Scientist: The surface this binder covers has a loop bearing phenylalanine, cysteine and proline, next to helices that mix hydrophobic and charged side chains. It belongs to an archaeal UPF0033 domain-containing protein, and the binder is an 87-residue minibinder.

Target: MTPRADKQLNCVRMFCPMPVIKTKVELEKLQVGQILEIIADDPAAELDLPSLAKSTGHEVVAVEKTDKDIHVFIKKIK

Starting binder: SERRKRELVRRLEEVYERNGENFLEEMERVLEEMLRAGFSREEIMRLIRRIFREFGIRMVFVEGSNESARLVRLPSGERVLVLPPRQ

Modelled complex:
């Protein structure tokens, strides 16, 4: 079951560290409790985005992989 | 050409080796040249991952800073990519 997201950030065609930078900016704009979906095609994002969430105190609620993309769902905690 | 491609790989490594405030701008410029020279996106992603691993680069998030993303070398020898807090 795919989580529902309040906002989507498209990072396809971006190279490290751009998906991490943009995710951080978008999370700062959200309200506590909202979920951001990040879409990336750089394999590094699979590890980097959860690491960002952990270091900034947010929660990864799902990581889903498709044929070509990675979808990371991060819930803003604080 | 093969020589041009090797030059571009060295230039990308140099962007990640230098301490500087223009890291993102320099990185993007080199990446654009690499794409024009025929590197695939997969090749570029592998190179960046290798550079992070070989140089031991960690990403650090700094609150309250207005500075652009930049790569710095700590006195311990550790390299960190400092990410901007906002905007």
């Amino acid at each position: 079951m795919t989580p529902r997201a309040d906002k989507q950030l498209n990072c396809v065609r971006m190279f490290c560290p751009m998906p991490v930078i943009k995710t951080k900016v978008e999370l700062e704009k959200l309200q506590v409790g909202q979920i951001l979906e990040i879409i990336a095609d750089d394999p590094a994002a699979e590890l980097d985005l959860p690491s960002l969430a952990k270091s900034t105190g947010h929660e990864v609620v799902a990581v889903e992989k498709t044929d070509k993309d990675i979808h990371v769902f991060i819930k803003k905690i604080k | 050409s093969e020589r041009r491609k090797r030059e571009l790989v060295r230039r990308l490594e140099e962007v990640y080796e230098r301490n500087g405030e223009n890291f993102l701008e320099e990185m993007e410029r080199v990446l654009e040249e690499m794409l024009r020279a025929g590197f695939s996106r997969e090749e570029i992603m592998r190179l960046i991952r290798r550079i992070f691993r070989e140089f031991g680069i960690r990403m650090v998030f700094v609150e309250g800073s207005n500075e652009s993303a930049r790569l710095v070398r700590l006195p311990s020898g550790e390299r960190v990519l400092v990410l901007p807090p906002r905007q």

How do they meet?

Colleague: All structures and outcomes here are computed, not measured in an experiment. The binder's L31, R41, I44, M45 and I48, on its second and third helices, surround target F15. Binder F23, L24, M27 and L81 lie against target P17, while F61, on the binder's first strand, rests on the target's helices.

Scientist: Is binding up, down or flat after the binder substitutions F61→Y/L83→I?

Colleague: Up, by the prediction, so this becomes the baseline, the best design so far and the one we build on. Tyrosine keeps the ring's contacts with target V20, K24, L52 and S55 and adds T56. Isoleucine 83, like the leucine, touches target I21. Binder V62 gains a backbone hydrogen bond to target K24, while binder L24 leaves target P17. Neither substitution can be credited alone.

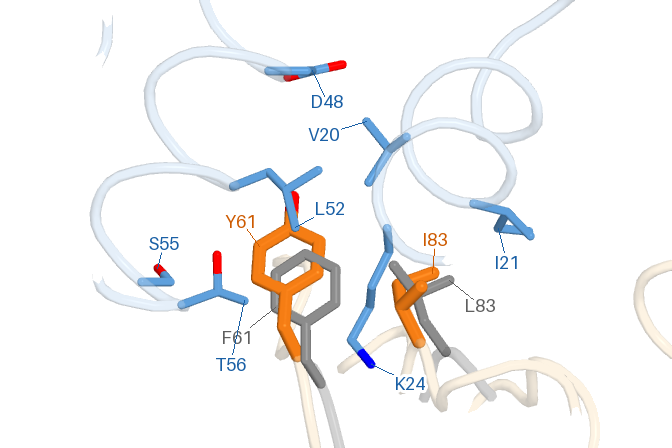
F61→Y/L83→I near target V20, I21, K24, L52 and T56, with old side chains gray, new ones orange and target residues blue. The close-ups each come from a single predicted structure, whose polar contacts are dashed; only those that persist from model to model count as bonds in the text.

Scientist: Is the R70→K/I83→F/P84→R variant a stronger binder?

Colleague: No, it is predicted to be far weaker, with no reliable bound arrangement. In the baseline, R70 has no lasting target contact, I83 sits on target I21 and P84 grazes target K24. Phenylalanine might crowd the interface, or the new arginine repel that lysine.

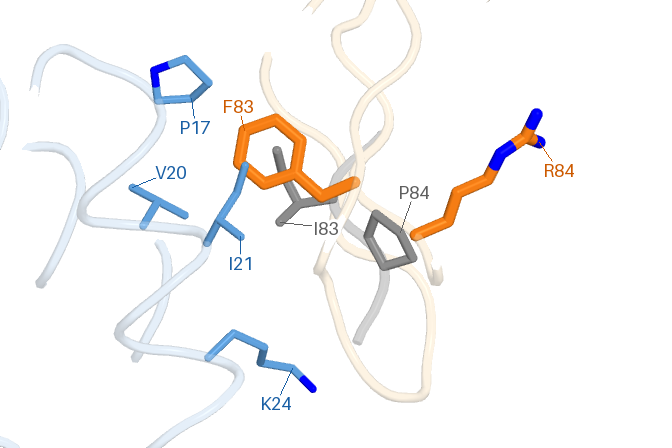
I83→F/P84→R beside target P17, V20, I21 and K24.

Scientist: True or false: M27→H/P84→W changes binding very little.

Colleague: False; predicted binding improves, and both are kept. Methionine 27 lay against target P17 and M18, whereas histidine only brushes C16 and P17. Tryptophan 84 gives up proline's faint touch on target K24. Those local changes don't explain the gain, but contacts elsewhere may: binder M59 reaches target V20, and the binder's G64 backbone hydrogen-bonds to target K24 and E28.

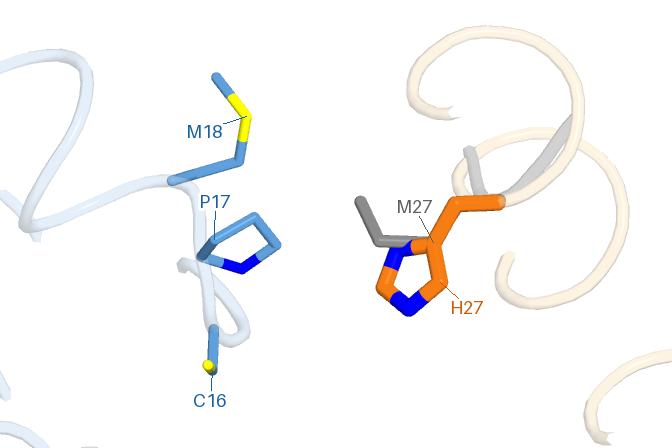
M27→H beside target C16, P17 and M18.

Scientist: Is L24→Y/L35→Y a gain or a loss for binding?

Colleague: Seemingly a large loss, and the prediction cannot place the binder with confidence. Both leucines are on the second helix, with L24 against target I21 and L35 just reaching target F15. Tyrosine may be too bulky at either site.

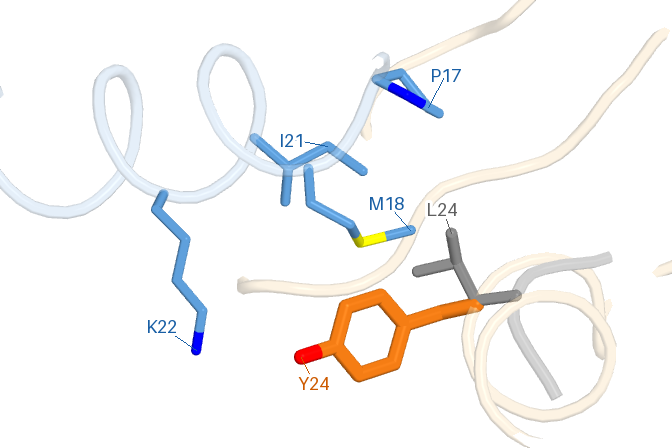
L24→Y near target P17, M18, I21 and K22.

Scientist: Up, down or flat after M45→R/E67→F/I83→L?

Colleague: Down, as computed. Arginine 45 keeps methionine's contacts with target F15, D41 and D42, adding a salt bridge to D41 and a hydrogen bond to its backbone. But loop residue 67 trades target I21 and a salt bridge with K22 for contact with V25. Residue 83 keeps target I21 while shifting from K24 to V20, and backbone bonds from the binder's loop to target K24 and E28 are lost. The losses plausibly outweigh the new bonds.

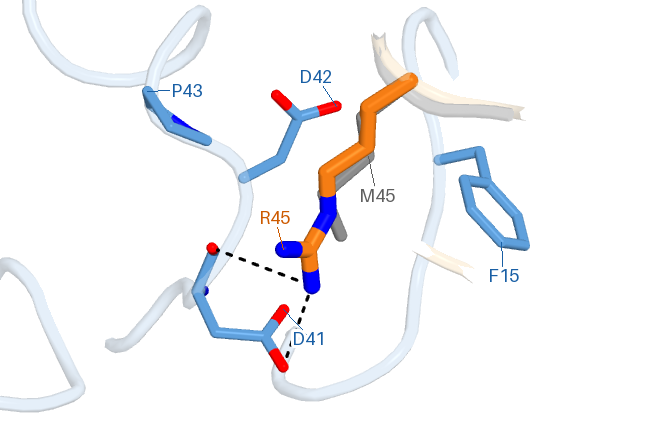
M45→R beside target F15, D41, D42 and P43.

Scientist: Does R41→K/M59→I make a stronger binder?

Colleague: No, a far weaker one in the prediction. Arginine 41 touches target R13 and F15 and hydrogen-bonds to the R13 backbone, despite their like charges. Lysine keeps target F15 and forms a salt bridge with D41, but loses R13. Isoleucine 59 loses methionine's hold on target V20 and D48. Preserving charge or hydrophobicity apparently isn't enough when shape and reach change.

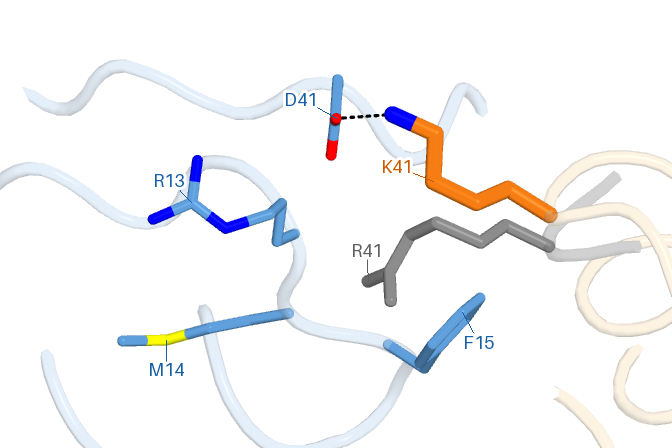
R41→K near target R13, M14, F15 and D41.

Scientist: True or false: R41→V/Y61→A/S68→K leaves binding much the same.

Colleague: False; modelled binding deteriorates sharply, and no dependable complex emerges. Valine cannot supply arginine's hydrogen bond to target R13, and alanine lacks the ring that covered target V20, K24 and L52. Binder S68 only skimmed target I21, so the two truncations are the likelier causes.

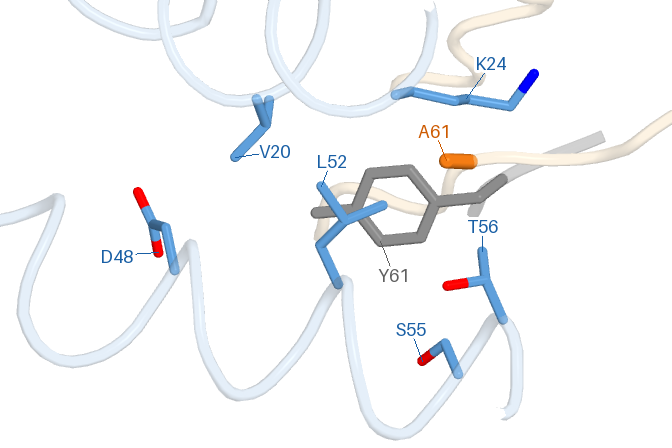
Y61→A laid onto the earlier design's pose, near target V20, K24, L52, S55 and T56.

Scientist: In your view, is F52→N/Y61→D a gain or a loss?

Colleague: A large predicted loss, with the binder's position left uncertain. F52, on the third helix, covered target C16, and Y61 covered the patch around target V20 and L52. Small polar side chains would give up that packing, and aspartate would bring a charge that is costly to bury.

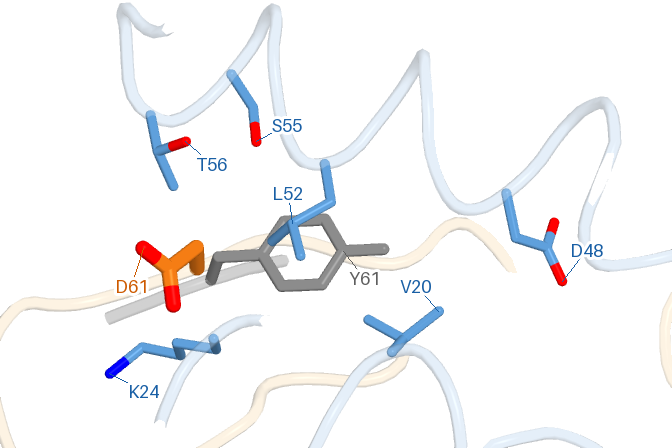
Y61→D near target V20, K24, D48 and L52.

Scientist: Does binding go up, down or stay flat with M45→R/V62→G/W84→P?

Colleague: It is predicted to go up, and this is the new baseline. Arginine 45 again retains methionine's contacts and pairs with target D41, its long stem suiting F15 and its charge the acidic loop. Glycine 62 keeps the backbone bond to target K24, and the restored proline 84 settles against that lysine. Binder L24 and E28 gain target M18, although the binder's loop loses its backbone bonds to target E28. Arginine's earlier setback may therefore have come from its companion substitutions.

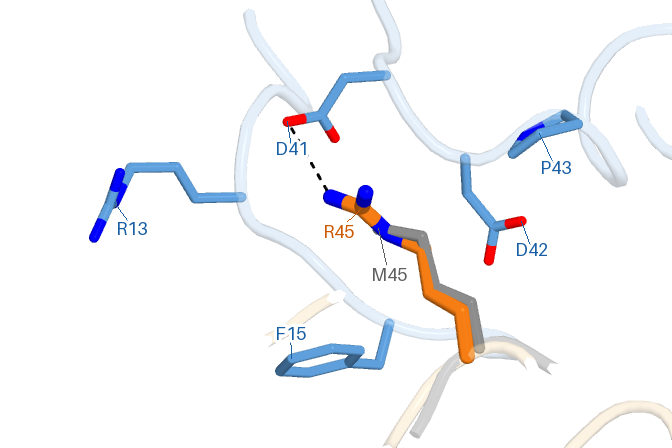
M45→R beside target R13, F15, D41, D42 and P43.

Scientist: Is L24→I/F52→Y/Y61→F stronger?

Colleague: No, it is expected to bind about as well, so the baseline stays. Residue 24 still touches target M18 and I21, residue 52 still meets target C16, and phenylalanine 61 keeps all of tyrosine's partners, including target T56. That suggests the ring at 61 matters more than its hydroxyl.

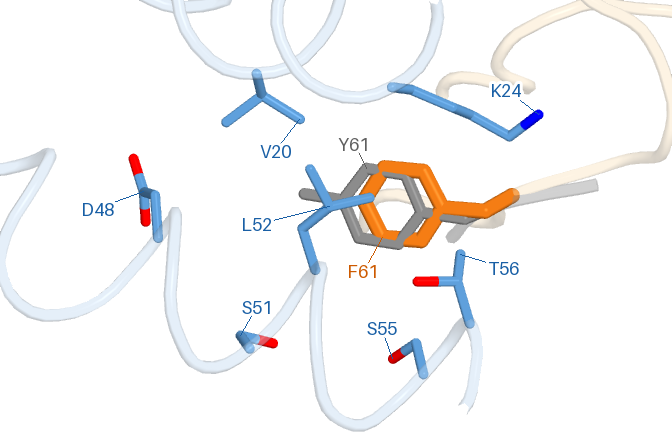
Y61→F near target V20, K24, L52, S55 and T56.

Scientist: True or false: L35→M/I44→W/Y61→V makes little difference.

Colleague: False; computed binding falls steeply, with no trustworthy structure to inspect. Binder L35 and I44 both rest on target F15 in the baseline, and tryptophan could overfill that pocket. Valine 61 is hydrophobic but probably too short to span the target's helices.

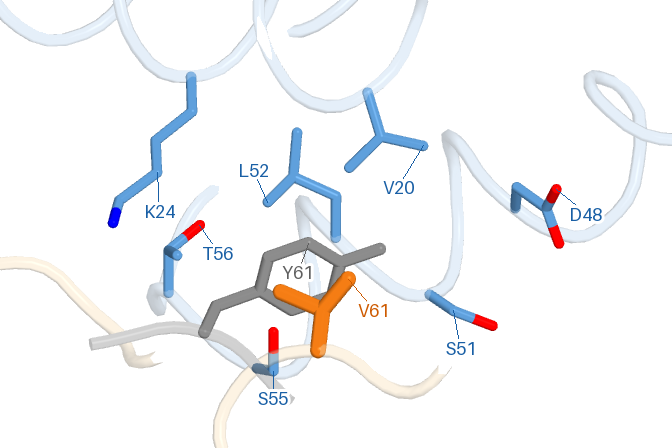
Y61→V near target V20, K24, L52, S55 and T56.

Scientist: Would you call R6→E/H27→Y/N66→D a gain or a loss?

Colleague: A loss, going by the prediction. Where histidine touched only lightly, tyrosine 27 lies along target F15 through M18 and hydrogen-bonds to the F15 and C16 backbone. Residue 6 stays off the interface, residue 66 still grazes target V25, and binder E28 loses target M18. The contacts don't readily explain this result, so a richer contact list is no guarantee.

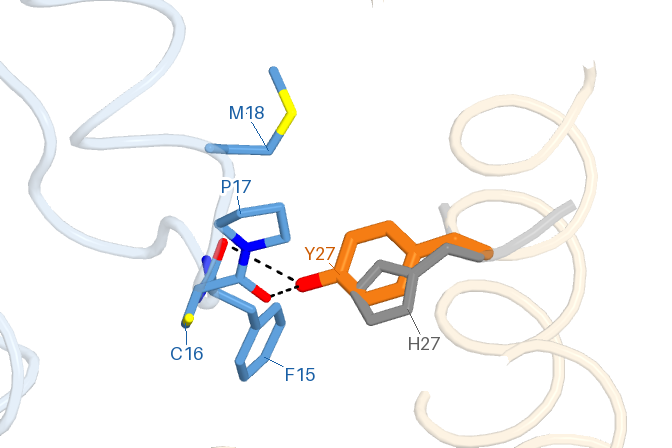
H27→Y beside target F15, C16, P17 and M18.

Scientist: Up, down or flat with Y61→M/G64→Y?

Colleague: Far down, as modelled. Methionine keeps most of the ring's partners but misses target S55. Residue 64 loses its backbone bond to target K24, and binder E67 lets go of target I21 and K22. Glycine may permit a loop shape that tyrosine disfavors, though the missing ring at 61 could also contribute.

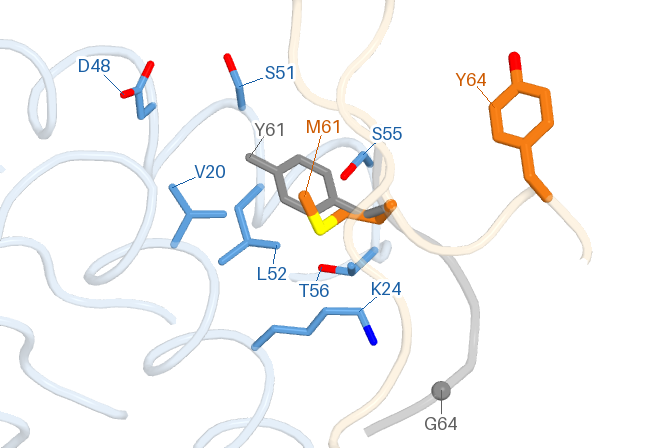
Y61→M/G64→Y near target V20, K24, L52, S55 and T56.

Scientist: Is the E2→R/L31→V/L71→S variant a stronger binder?

Colleague: Yes, predicted stronger, and all three carry forward. Positions 2 and 71 have no stable target contact before or after, and valine 31 keeps leucine's contact with target F15. Nearby, binder H27 now hydrogen-bonds to the target's C16 backbone and presses on P17, while binder R45 shifts some packing from target D41 to P43. The smaller valine may let the helix seat better, but the other substitutions could act indirectly.

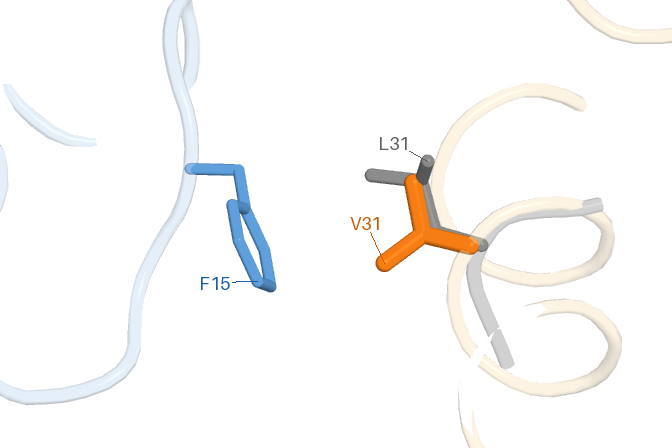
L31→V beside target F15.

Scientist: True or false: R41→L/S65→Y hardly changes binding.

Colleague: False; predicted binding deteriorates greatly. Leucine still touches target R13 and F15 but cannot make arginine's hydrogen bond. Tyrosine 65 loses serine's contact with target E28, which binder R86 picks up, and binder Y61 and G62 both part from target K24. Both sides of the interface are disturbed, so the cause is not isolated.

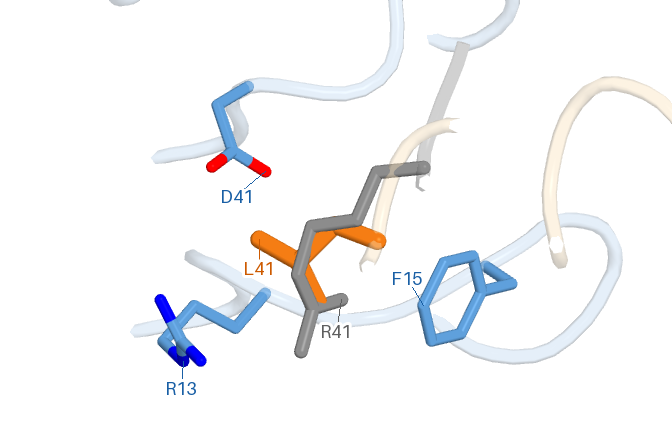
R41→L beside target R13, F15 and D41.

Scientist: Is H27→Y/G62→I/I83→L a gain or a loss?

Colleague: Seemingly a heavy loss, with no convincing computed complex. In the baseline, H27 bonds to the target's C16 backbone, G62 bonds to target K24, and I83 touches target I21. Tyrosine might not fit histidine's niche, and isoleucine might strain the loop, although valine was accommodated at 62 earlier.

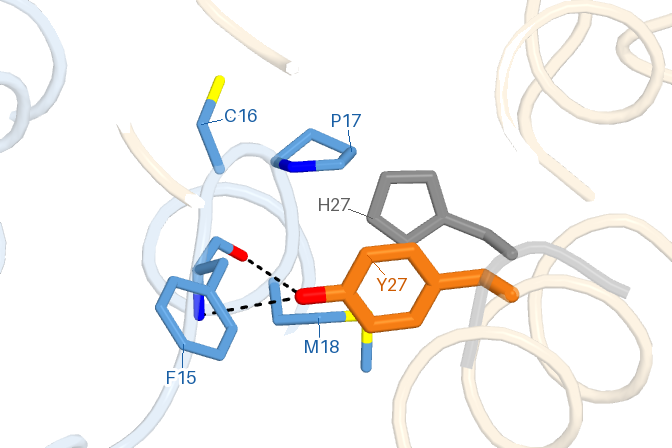
H27→Y near target F15, C16, P17 and M18.

Scientist: And H27→M/I44→F: up, down or flat?

Colleague: Sharply down in the prediction, which leaves the binding mode unresolved. Methionine cannot reproduce histidine's bond to target C16, and phenylalanine may crowd target F15 where isoleucine fitted. Methionine 27 was accommodated in the starting design, which makes bulk at 44 a reasonable suspect.

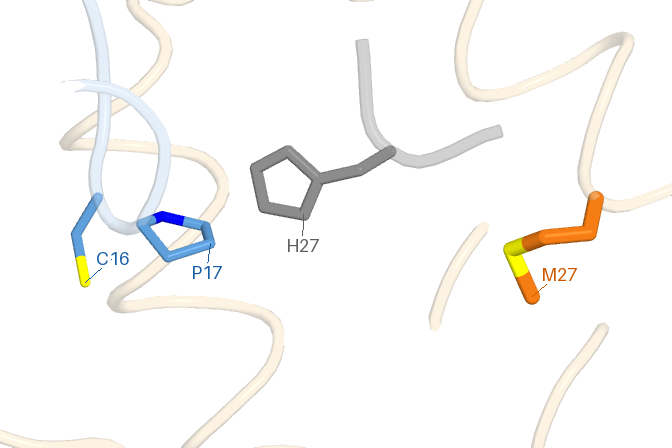
H27→M laid onto the earlier design's pose, beside target C16 and P17.

Scientist: Does L24→A/E67→F/S68→L bind more strongly?

Colleague: No, it is predicted to be weaker. Alanine 24 keeps target M18 but no longer reaches I21. Phenylalanine 67 loses glutamate's contacts with target I21 and V25 and its salt bridge to K22, while leucine 68 makes only glancing contact, as serine did. Binder A69 picks up target I21, but binder G64 and S65 lose target K24 and E28, suggesting a loosened loop.

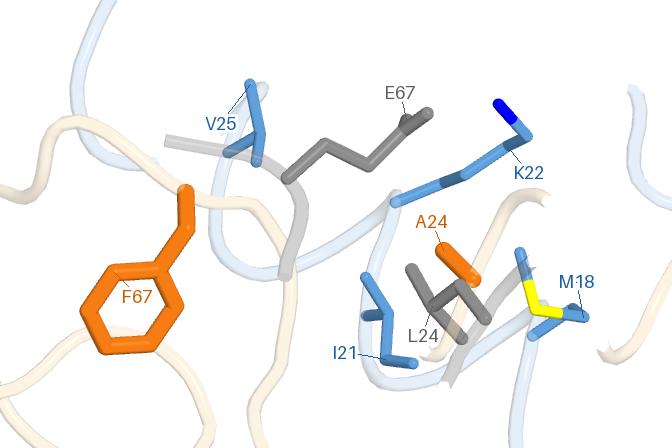
L24→A/E67→F near target M18, I21, K22 and V25.

Scientist: Which design comes out best overall?

Colleague: The baseline reached with E2→R/L31→V/L71→S, which is predicted to bind far better than the start and has a confidently modelled interface. Altogether it carries E2→R/M27→H/L31→V/M45→R/F61→Y/V62→G/L71→S/L83→I.

Final binder: SRRRKRELVRRLEEVYERNGENFLEEHERVVEEMLRAGFSREEIRRLIRRIFREFGIRMVYGEGSNESARSVRLPSGERVLVIPPRQ

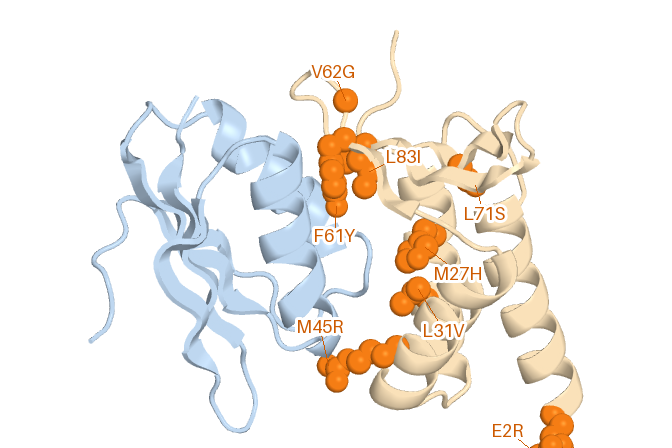
The final complex, with the target pale blue, the binder pale orange and side chains that differ from the start as orange spheres.

Scientist: So what does this target want from a binder?

Colleague: Since the substitutions came in groups, individual preferences are inferences. The predictions favor a pocket of moderate aliphatic side chains around target F15, supplied by binder V31, I44 and I48, with binder F23, F52 and L81 covering target C16 and P17. Around that core they favor polar partners for the target's loops: histidine at 27 for the C16 backbone, arginine at 41 for the R13 backbone, and arginine at 45 for D41.

Across the target's helices, they favor tyrosine or phenylalanine at binder position 61, methionine's reach at 59, and aliphatic residues at 24 and 83 against target I21. In the binder's loop, they favor glycines at 62 and 64 offering their backbone to target K24, and glutamate at 67 pairing with target K22.

They disfavor variants that put aromatic bulk at binder positions 24, 44 or 83, place tyrosine at 27, remove the ring at 61, replace arginine 41, or introduce aromatics into the loop at 64, 65 or 67.